Target, the phosphatase-like domain of a beta-lactamase hydrolase-like protein from Pseudomonadota: MDIRVITPEFSAAPQIEATDLPAIADAGYKTLICNRPDGEAPDQTGSDEMAAAAKAAGLTFHLVPFAGMISPETQAAFDAVMDSAEGPVLAYCRSGTRSTTIWALSMARSTESDALISAAAGGGYDLAPMKPMMDARRG

Starting binder, a 116-residue nanobody: QVQLVESGGGLVQPGGRLRLSCAASGFIFSLYSMQWYRQSPGTERELVAAIRYNGKRTDYGDSVKGRFTISRDNAKTTVYLEMNSLKPEDTATYYCSAREIRGNYWGRGTQVTVSS

Predicted starting complex, target first:
Amino acid sequence: MDIRVITPEFSAAPQIEATDLPAIADAGYKTLICNRPDGEAPDQTGSDEMAAAAKAAGLTFHLVPFAGMISPETQAAFDAVMDSAEGPVLAYCRSGTRSTTIWALSMARSTESDALISAAAGGGYDLAPMKPMMDARRG
Amino acid sequence: QVQLVESGGGLVQPGGRLRLSCAASGFIFSLYSMQWYRQSPGTERELVAAIRYNGKRTDYGDSVKGRFTISRDNAKTTVYLEMNSLKPEDTATYYCSAREIRGNYWGRGTQVTVSS
């Protein structure tokens, strides 16, 4: 498993497996978010299996799937999870890019875009192209 | 360099009040969840209160729930602990902490003594 630490409270990852979840819990994560729609790849572990494995590992699981553009409804759902989440959050999708992008847009409500871009870069995600959208979230 | 500096401790009578402050520097405060811990001699440190980086979630130890309130001011990079209805059992060194996945940052502590 390839966990990309973005901040002390948020990390992203490419697709993870149900067998990874005990180690994720042992690393201190409390909340797992899946941003990947089911069925994107033939060998993808589905969200129902991940939810069951998360519960077994003592993690809270949320499914907030999207592909392509982030609808206002999807952003609101993600914001609500982040606002109420216990402990550090790990979010995953195919590569971690969608997870890091929606996280940055959530944080942009209250955090400078350049700080978010720098944090994402620390985890290996280039969000510089998203700066205009992050700036618009300040509004 | 990360620094967490607690203040506001002291001697207070049972039933009294104190407000602790923790001034933080050396990190982007708005990205960190903050906690107060306490420790009496001969005991392990215990969590007193925690506040999420965005201020929208707080958690309290059972023994202080309803009496203590944690808050934060991100503009002043400061976290607070309002302590009401203090009891002799609250006597401890109180530590400010910033959460990290691989180990928290800690302040040096401030003493709170509740005694007649």

The site combines the target's Val5 to Glu9 stretch, an acidic region from Met82 to Pro88, and a helical surface around Met107. All three nanobody binding loops, CDR1 to CDR3, reach it. Numbering is sequential along each chain, with no antibody scheme applied.

Each candidate mutates the parent, meaning the best binder so far. The structures are computed, so read every effect on binding as a prediction rather than a measurement.

## Candidate 1

Q: Does isoleucine in place of Leu31, with phenylalanine in place of Tyr53, improve binding, or is it a liability?

A: Neither; the prediction is about neutral, and the parent stays. In CDR1, isoleucine rests against target Thr7 just as leucine does. In CDR2, phenylalanine keeps tyrosine's contacts with target Glu9 and Met107 and adds Met82, suggesting that the hydroxyl is dispensable.

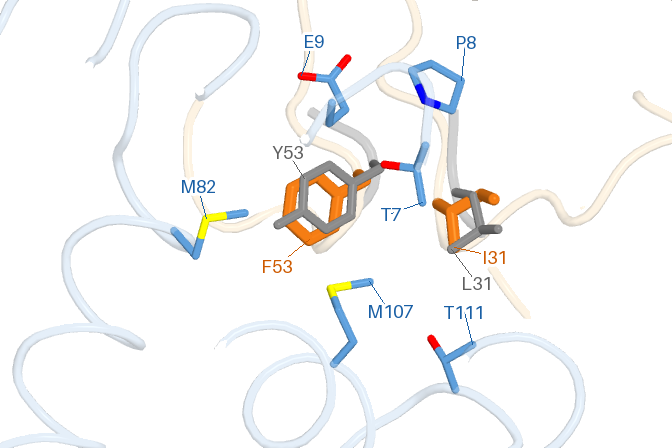
Isoleucine in place of Leu31 and phenylalanine in place of Tyr53, with old side chains gray, new ones orange, and target residues, including Thr7 and Met107, blue. The close-ups each come from a single predicted structure, whose polar contacts are dashed; the text follows the consensus of the predictions, so the two can differ.

## Candidate 2

Q: Would you call valine in place of Arg52, with asparagine in place of Tyr53, a gain or a loss?

A: A large predicted loss. Arg52 forms a salt bridge with target Glu9 and hydrogen bonds to the target backbone at Met82, Ala85 and Gly87, while Tyr53 supplies aromatic packing. The variant cannot be placed reliably, and neither mutation can be blamed alone.

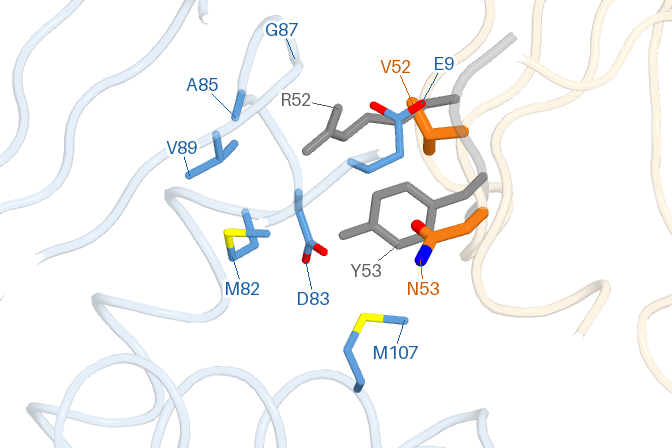
Valine in place of Arg52 and asparagine in place of Tyr53, with target Glu9, Met82 and Met107.

## Candidate 3

Q: Is isoleucine in place of both Lys56 and Glu100 a gain-of-affinity change?

A: No, predicted affinity falls sharply. In the parent, Lys56 pairs with target Asp83, and Glu100 in CDR3 lies against target Pro8. Isoleucine cannot make that salt bridge, but without a dependable model of the complex, the cause remains open.

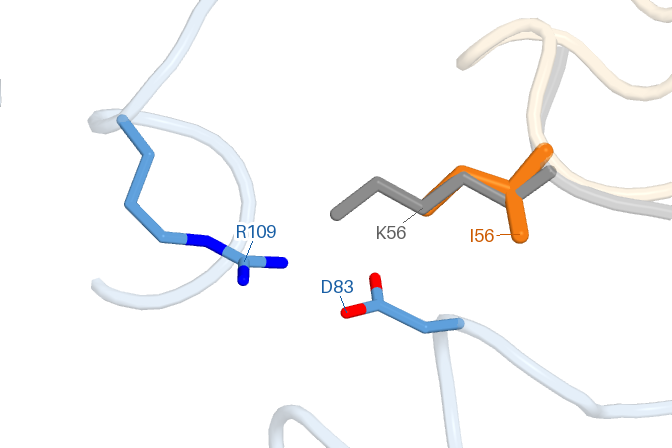
Isoleucine in place of Lys56, with target Asp83 and Arg109.

## Candidate 4

Q: If the parent acquires aspartate in place of Tyr53 and glutamate in place of Arg57, which way does binding move?

A: Far downward, by prediction. Tyr53 touches target Glu9 and Met107, and Arg57 touches target Glu86. No convincing binding arrangement emerges, plausibly because the new negative charges face an already acidic surface.

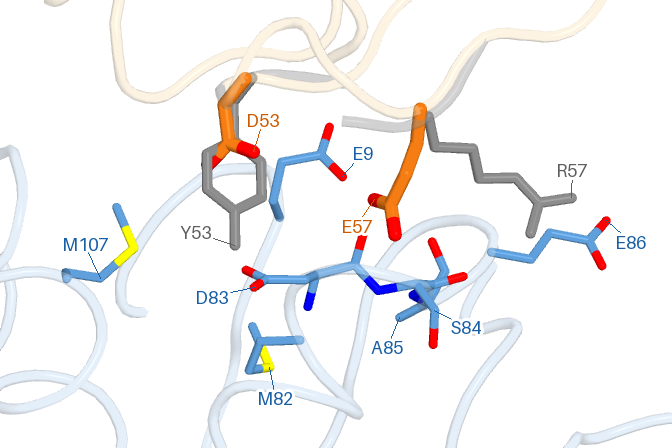
Aspartate in place of Tyr53 and glutamate in place of Arg57, laid onto the parent's pose, with target Glu9 and Glu86.

## Candidate 5

Q: Does glycine in place of Arg99 help binding, or hurt it?

A: It is predicted to hurt. Arginine's salt bridge with target Glu9 disappears, and glycine only grazes that residue and Pro8. Binder Ser33 gains a backbone hydrogen bond to target Glu9, but binder Glu100 now sits near the same acid, so repulsion may compound the loss.

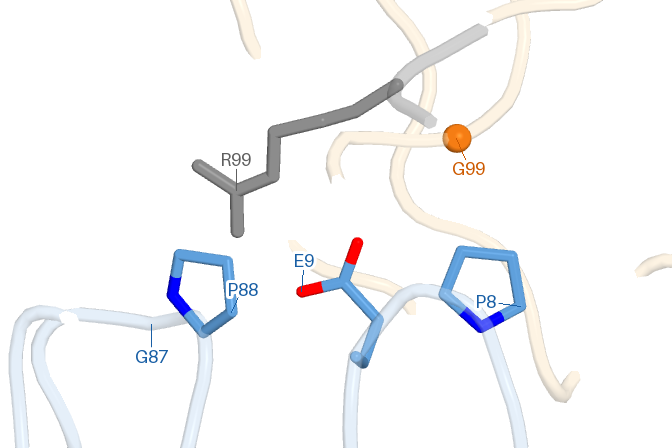
Glycine in place of Arg99, with target Pro8 and Glu9.

## Candidate 6

Q: In your view, is asparagine in place of Arg52 a gain or a loss?

A: A predicted gain, and this becomes the parent. Asparagine trades arginine's contacts, including the bridge to target Glu9, for a hydrogen bond to the backbone of target Asp83. Elsewhere, binder Leu31 reaches target Thr111, Tyr53 shifts from target Glu9 to Met82, and Arg99 bonds to the backbone of target Gly87. The smaller side chain may let the loops settle more comfortably.

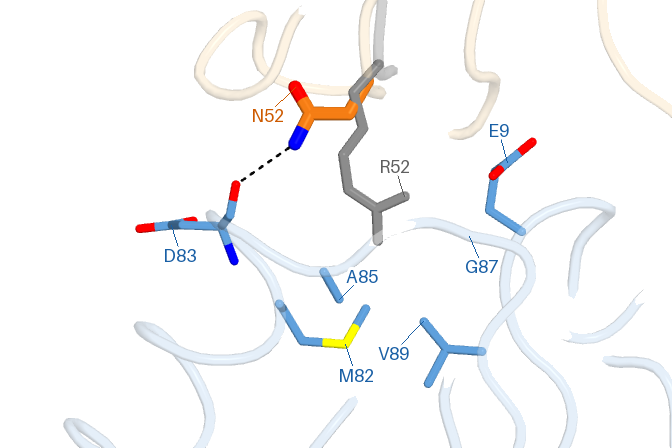
Asparagine in place of Arg52, with target Glu9, Asp83 and Gly87.

## Candidate 7

Q: Does valine in place of Leu31 raise affinity?

A: No, it reduces modelled affinity. Valine keeps target Thr7 but exchanges Thr111 for Met107. Since the earlier candidate containing isoleucine holds level, valine may simply be too small here.

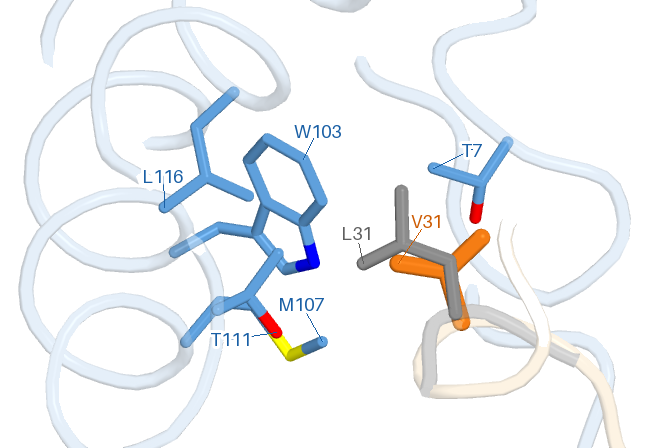
Valine in place of Leu31, with target Thr7, Met107 and Thr111.

## Candidate 8

Q: Suppose the parent takes arginine in place of Asn52 and leucine in place of Glu100. Where does binding go?

A: Steeply down in the prediction, with no trustworthy pose. This undoes the favorable asparagine, which bonds to target Asp83, and alters the residue against target Pro8. Glu100 may matter more than its modest contact suggests, though it is not changed alone.

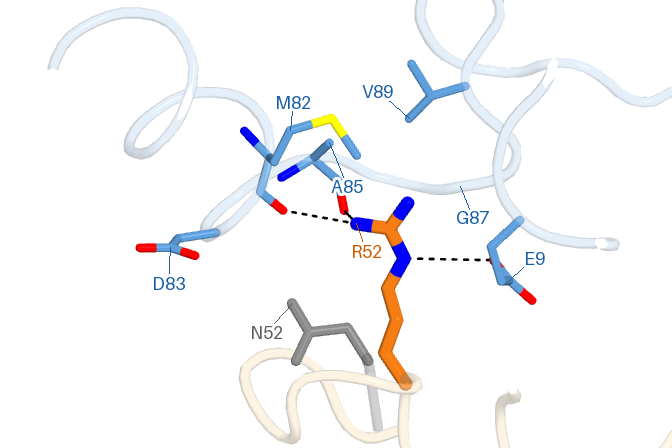
Arginine in place of Asn52, with target Glu9 and Asp83.

## Candidate 9

Q: Is glycine in place of Arg99, with valine in place of Ile101, an improvement or a liability?

A: A serious predicted liability. Position 99 loses its salt bridge to target Glu9 and its contacts with Gly87 and Pro88. Ile101 lies against target Val5, Pro8 and Tyr29, whereas the shorter valine finds no lasting contact. New contacts from CDR1 apparently cannot make up for a loosened CDR3.

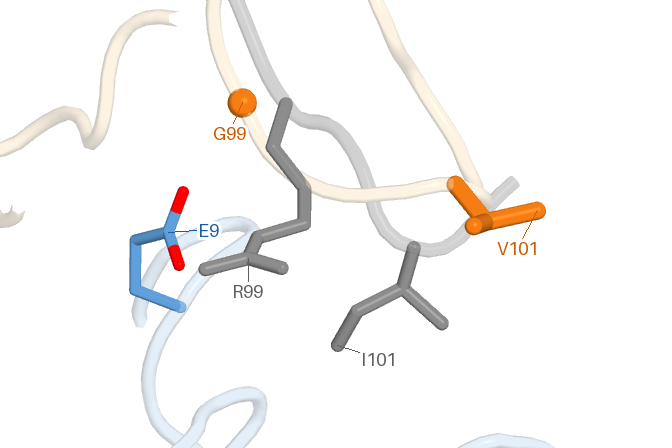
Glycine in place of Arg99 and valine in place of Ile101, with target Glu9 and the parent laid onto the new pose.

## Candidate 10

Q: Would you judge lysine in place of Arg57 a gain or a loss?

A: A large computed loss, despite the conserved charge. Lysine still touches target Ala85 and Glu86 but drops the hydrogen bond to the Ser84 backbone. Binder Ile28, Ser33 and Arg99 also lose packing, so arginine's broad guanidinium group may help position the whole nanobody.

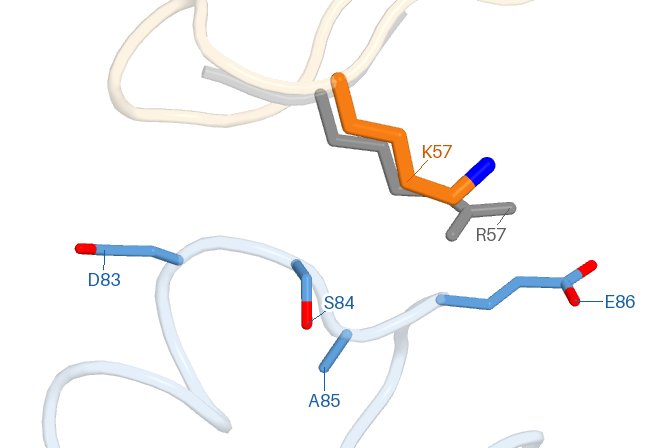
Lysine in place of Arg57, with target Ser84, Ala85 and Glu86.

## Candidate 11

Q: Do aspartate in place of Ser33 and lysine in place of Glu100 increase affinity?

A: No, expected affinity drops greatly, and the bound arrangement is uncertain. Ser33 hydrogen bonds to target Glu9, which an aspartate would probably repel. Reversing the charge beside target Pro8 may also contribute.

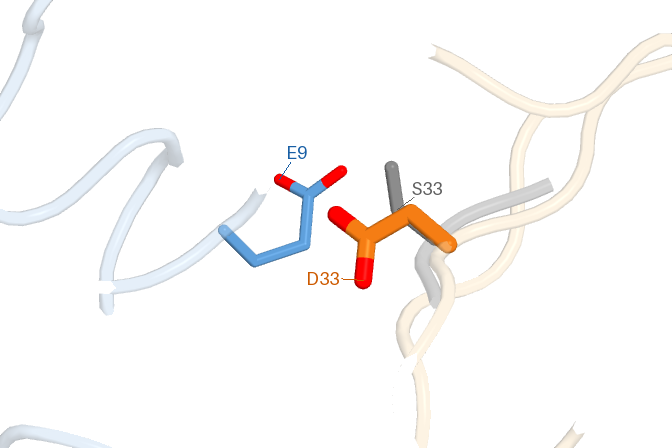
Aspartate in place of Ser33, with target Glu9.

## Candidate 12

Q: With phenylalanine in place of Tyr53 and lysine in place of Arg102, which direction would binding take?

A: Upward, the model predicts, and both mutations carry forward. Either ring sits against target Met82 and Met107, and neither residue at 102 engages the target consistently. Phenylalanine suits nonpolar methionines, but the unchanged contacts do not explain the gain.

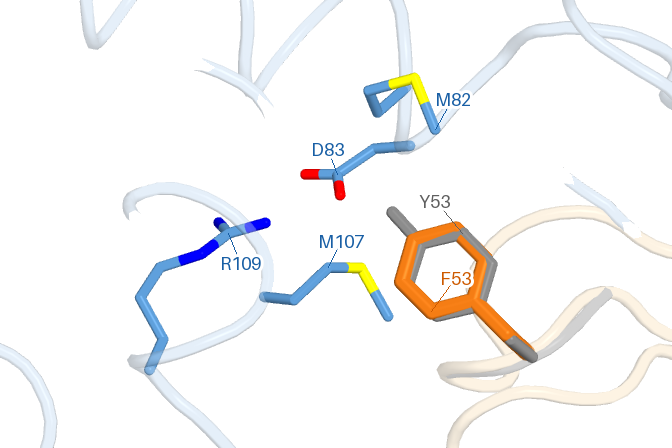
Phenylalanine in place of Tyr53, with target Met82 and Met107.

## Candidate 13

Q: Do lysine in place of Leu31 and tyrosine in place of Asn54 improve binding, or impair it?

A: They badly impair predicted binding, leaving no reliable complex. Leu31 touches target Thr7 and Thr111, and Asn54 hydrogen bonds to target Asp83. Burying a charge at 31 could be costly, as could replacing a small polar partner with a bulky ring.

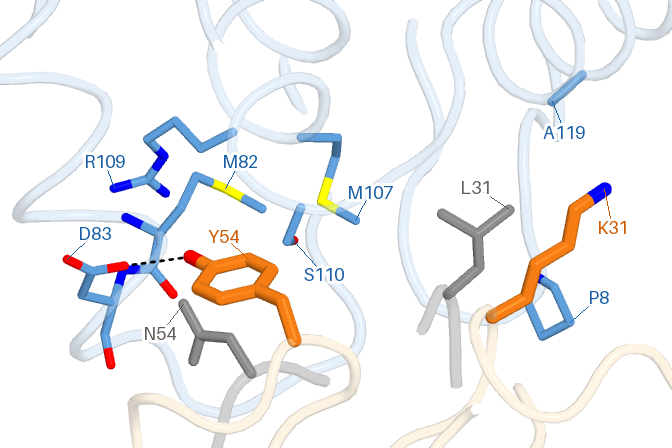
Lysine in place of Leu31 and tyrosine in place of Asn54, with target Asp83, Met107 and Ala119.

## Candidate 14

Q: What is your verdict on leucine in place of Phe53 with asparagine in place of Arg99: gain or loss?

A: A heavy predicted loss. The variant gives up both the ring against the target's methionines and the charge that pairs with target Glu9. Its pose is unresolved, but the result fits the earlier cost of removing Arg99.

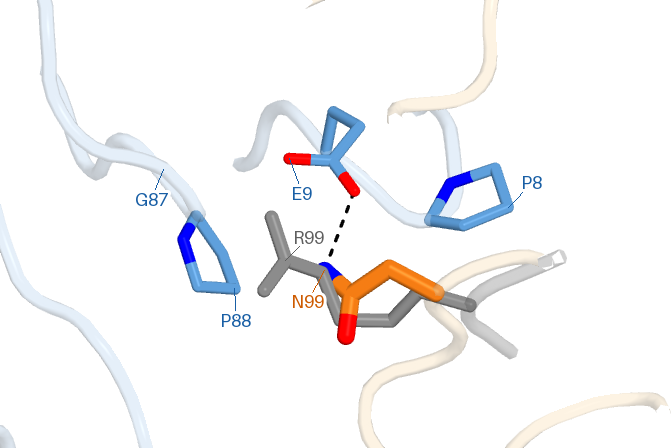
Asparagine in place of Arg99, with target Glu9, Gly87 and Pro88.

## Candidate 15

Q: Is arginine in place of Asn54 a gain-of-affinity mutation?

A: Yes, predicted affinity improves, giving a new parent. A hydrogen bond to target Asp83 becomes a salt bridge, and the longer side chain also touches target Met82 and hydrogen bonds to Ser106. Binder Lys56 gives up its own bridge to that aspartate, while binder Arg57 gains one to target Glu86. Charge and reach both seem useful here.

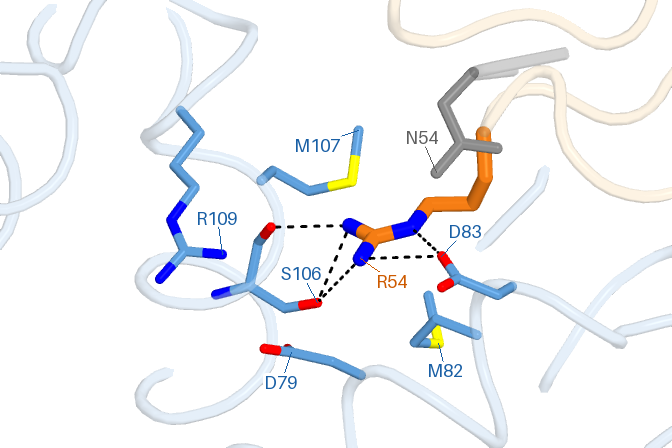
Arginine in place of Asn54, with target Met82, Asp83 and Ser106.

## Candidate 16

Q: Imagine the parent with phenylalanine in place of Leu31 and alanine in place of Ser33. How does binding move?

A: Upward, as modelled, and both mutations are kept. Phenylalanine retains target Thr7 and Thr111 and adds Trp103, Met107, Leu116 and Ala119. Alanine still touches target Glu9 but loses serine's hydrogen bonds. Filling the hydrophobic patch is a plausible explanation, although the two effects are not separated.

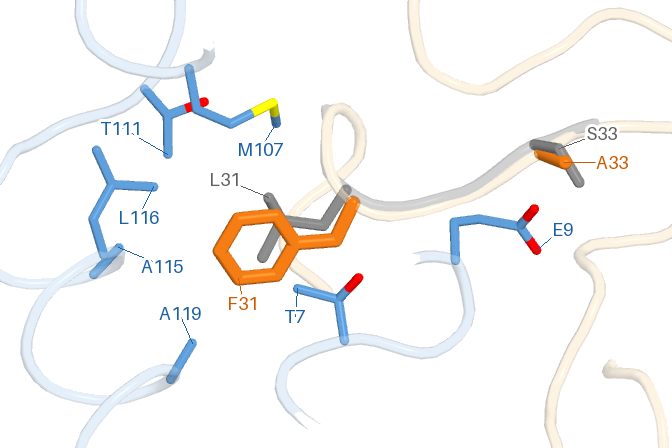
Phenylalanine in place of Leu31 and alanine in place of Ser33, with target Glu9, Met107 and Leu116.

## Candidate 17

Q: Is tryptophan in place of Arg54, with glutamine in place of Arg57, an asset or a liability?

A: A major predicted liability. Tryptophan spreads across target Met82, Asp83, Met107, Arg109 and Ser110, and glutamine lies along target Ser84 to Glu86. Yet the arginines' salt bridges and backbone hydrogen bonds vanish. Packing seems a poor substitute, even with binder Lys56 pairing with target Asp83 again.

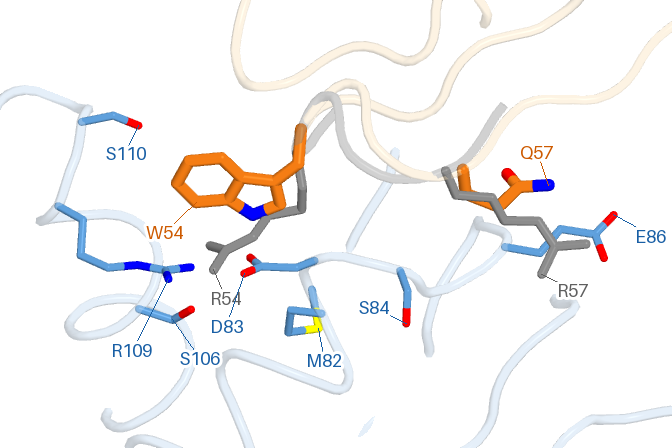
Tryptophan in place of Arg54 and glutamine in place of Arg57, with target Asp83 and Glu86.

## Candidate 18

Q: Would you expect a gain or a loss from phenylalanine in place of Arg54 and lysine in place of Arg99?

A: The prediction is a large loss. Phenylalanine touches target Asp83 and Arg109 but forfeits the salt bridge and the bond to target Ser106. Lysine, though positive, merely brushes target Glu9 and its surroundings. A restored bridge from binder Lys56 to target Asp83 appears insufficient.

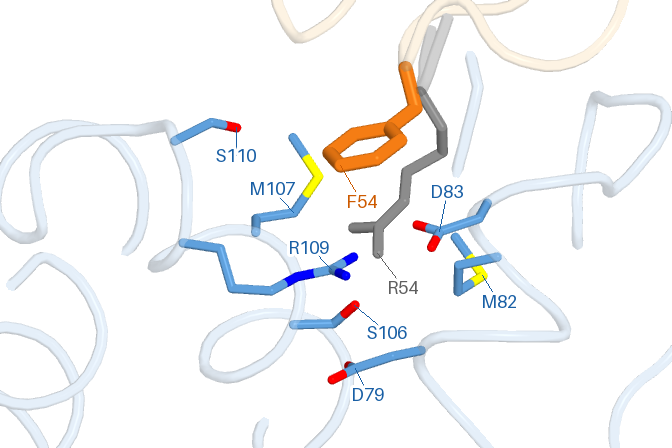
Phenylalanine in place of Arg54, with target Asp83, Ser106 and Arg109.

## What the predictions favor

The best design is candidate 16, predicted to bind far better than the start, with a confidently modelled interface: QVQLVESGGGLVQPGGRLRLSCAASGFIFSFYAMQWYRQSPGTERELVAAINFRGKRTDYGDSVKGRFTISRDNAKTTVYLEMNSLKPEDTATYYCSAREIKGNYWGRGTQVTVSS

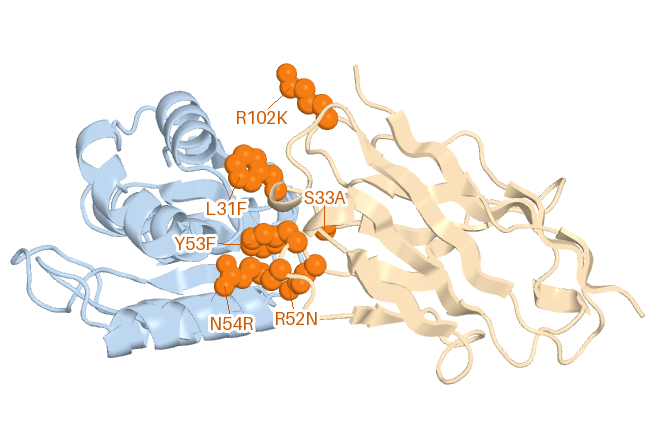
The final complex, with the target pale blue, the binder pale orange, and side chains that differ from the start as orange spheres.

Its new residues are Phe31, Ala33, Asn52, Phe53, Arg54 and Lys102. Only Asn52 and Arg54 show their predicted benefit as single mutations.

The predictions favor arginines facing the target's acids: binder Arg54 with Asp83, Arg57 with Glu86, and Arg99 with Glu9. Position 52 instead prefers a compact asparagine that bonds to the target backbone. Nonpolar side chains complete the fit, with binder Phe31 in the target's patch around Trp103 and Leu116, Phe53 against target Met82 and Met107, and Ile101 against target Val5 and Pro8.

They argue against shrinking position 31 to valine or replacing the arginines at 54, 57 and 99, even with lysine at 57. On the weaker evidence of paired mutations, they also discourage acids at 33, 53 or 57, lysine at 31, aromatic rings at 54, and replacing Glu100.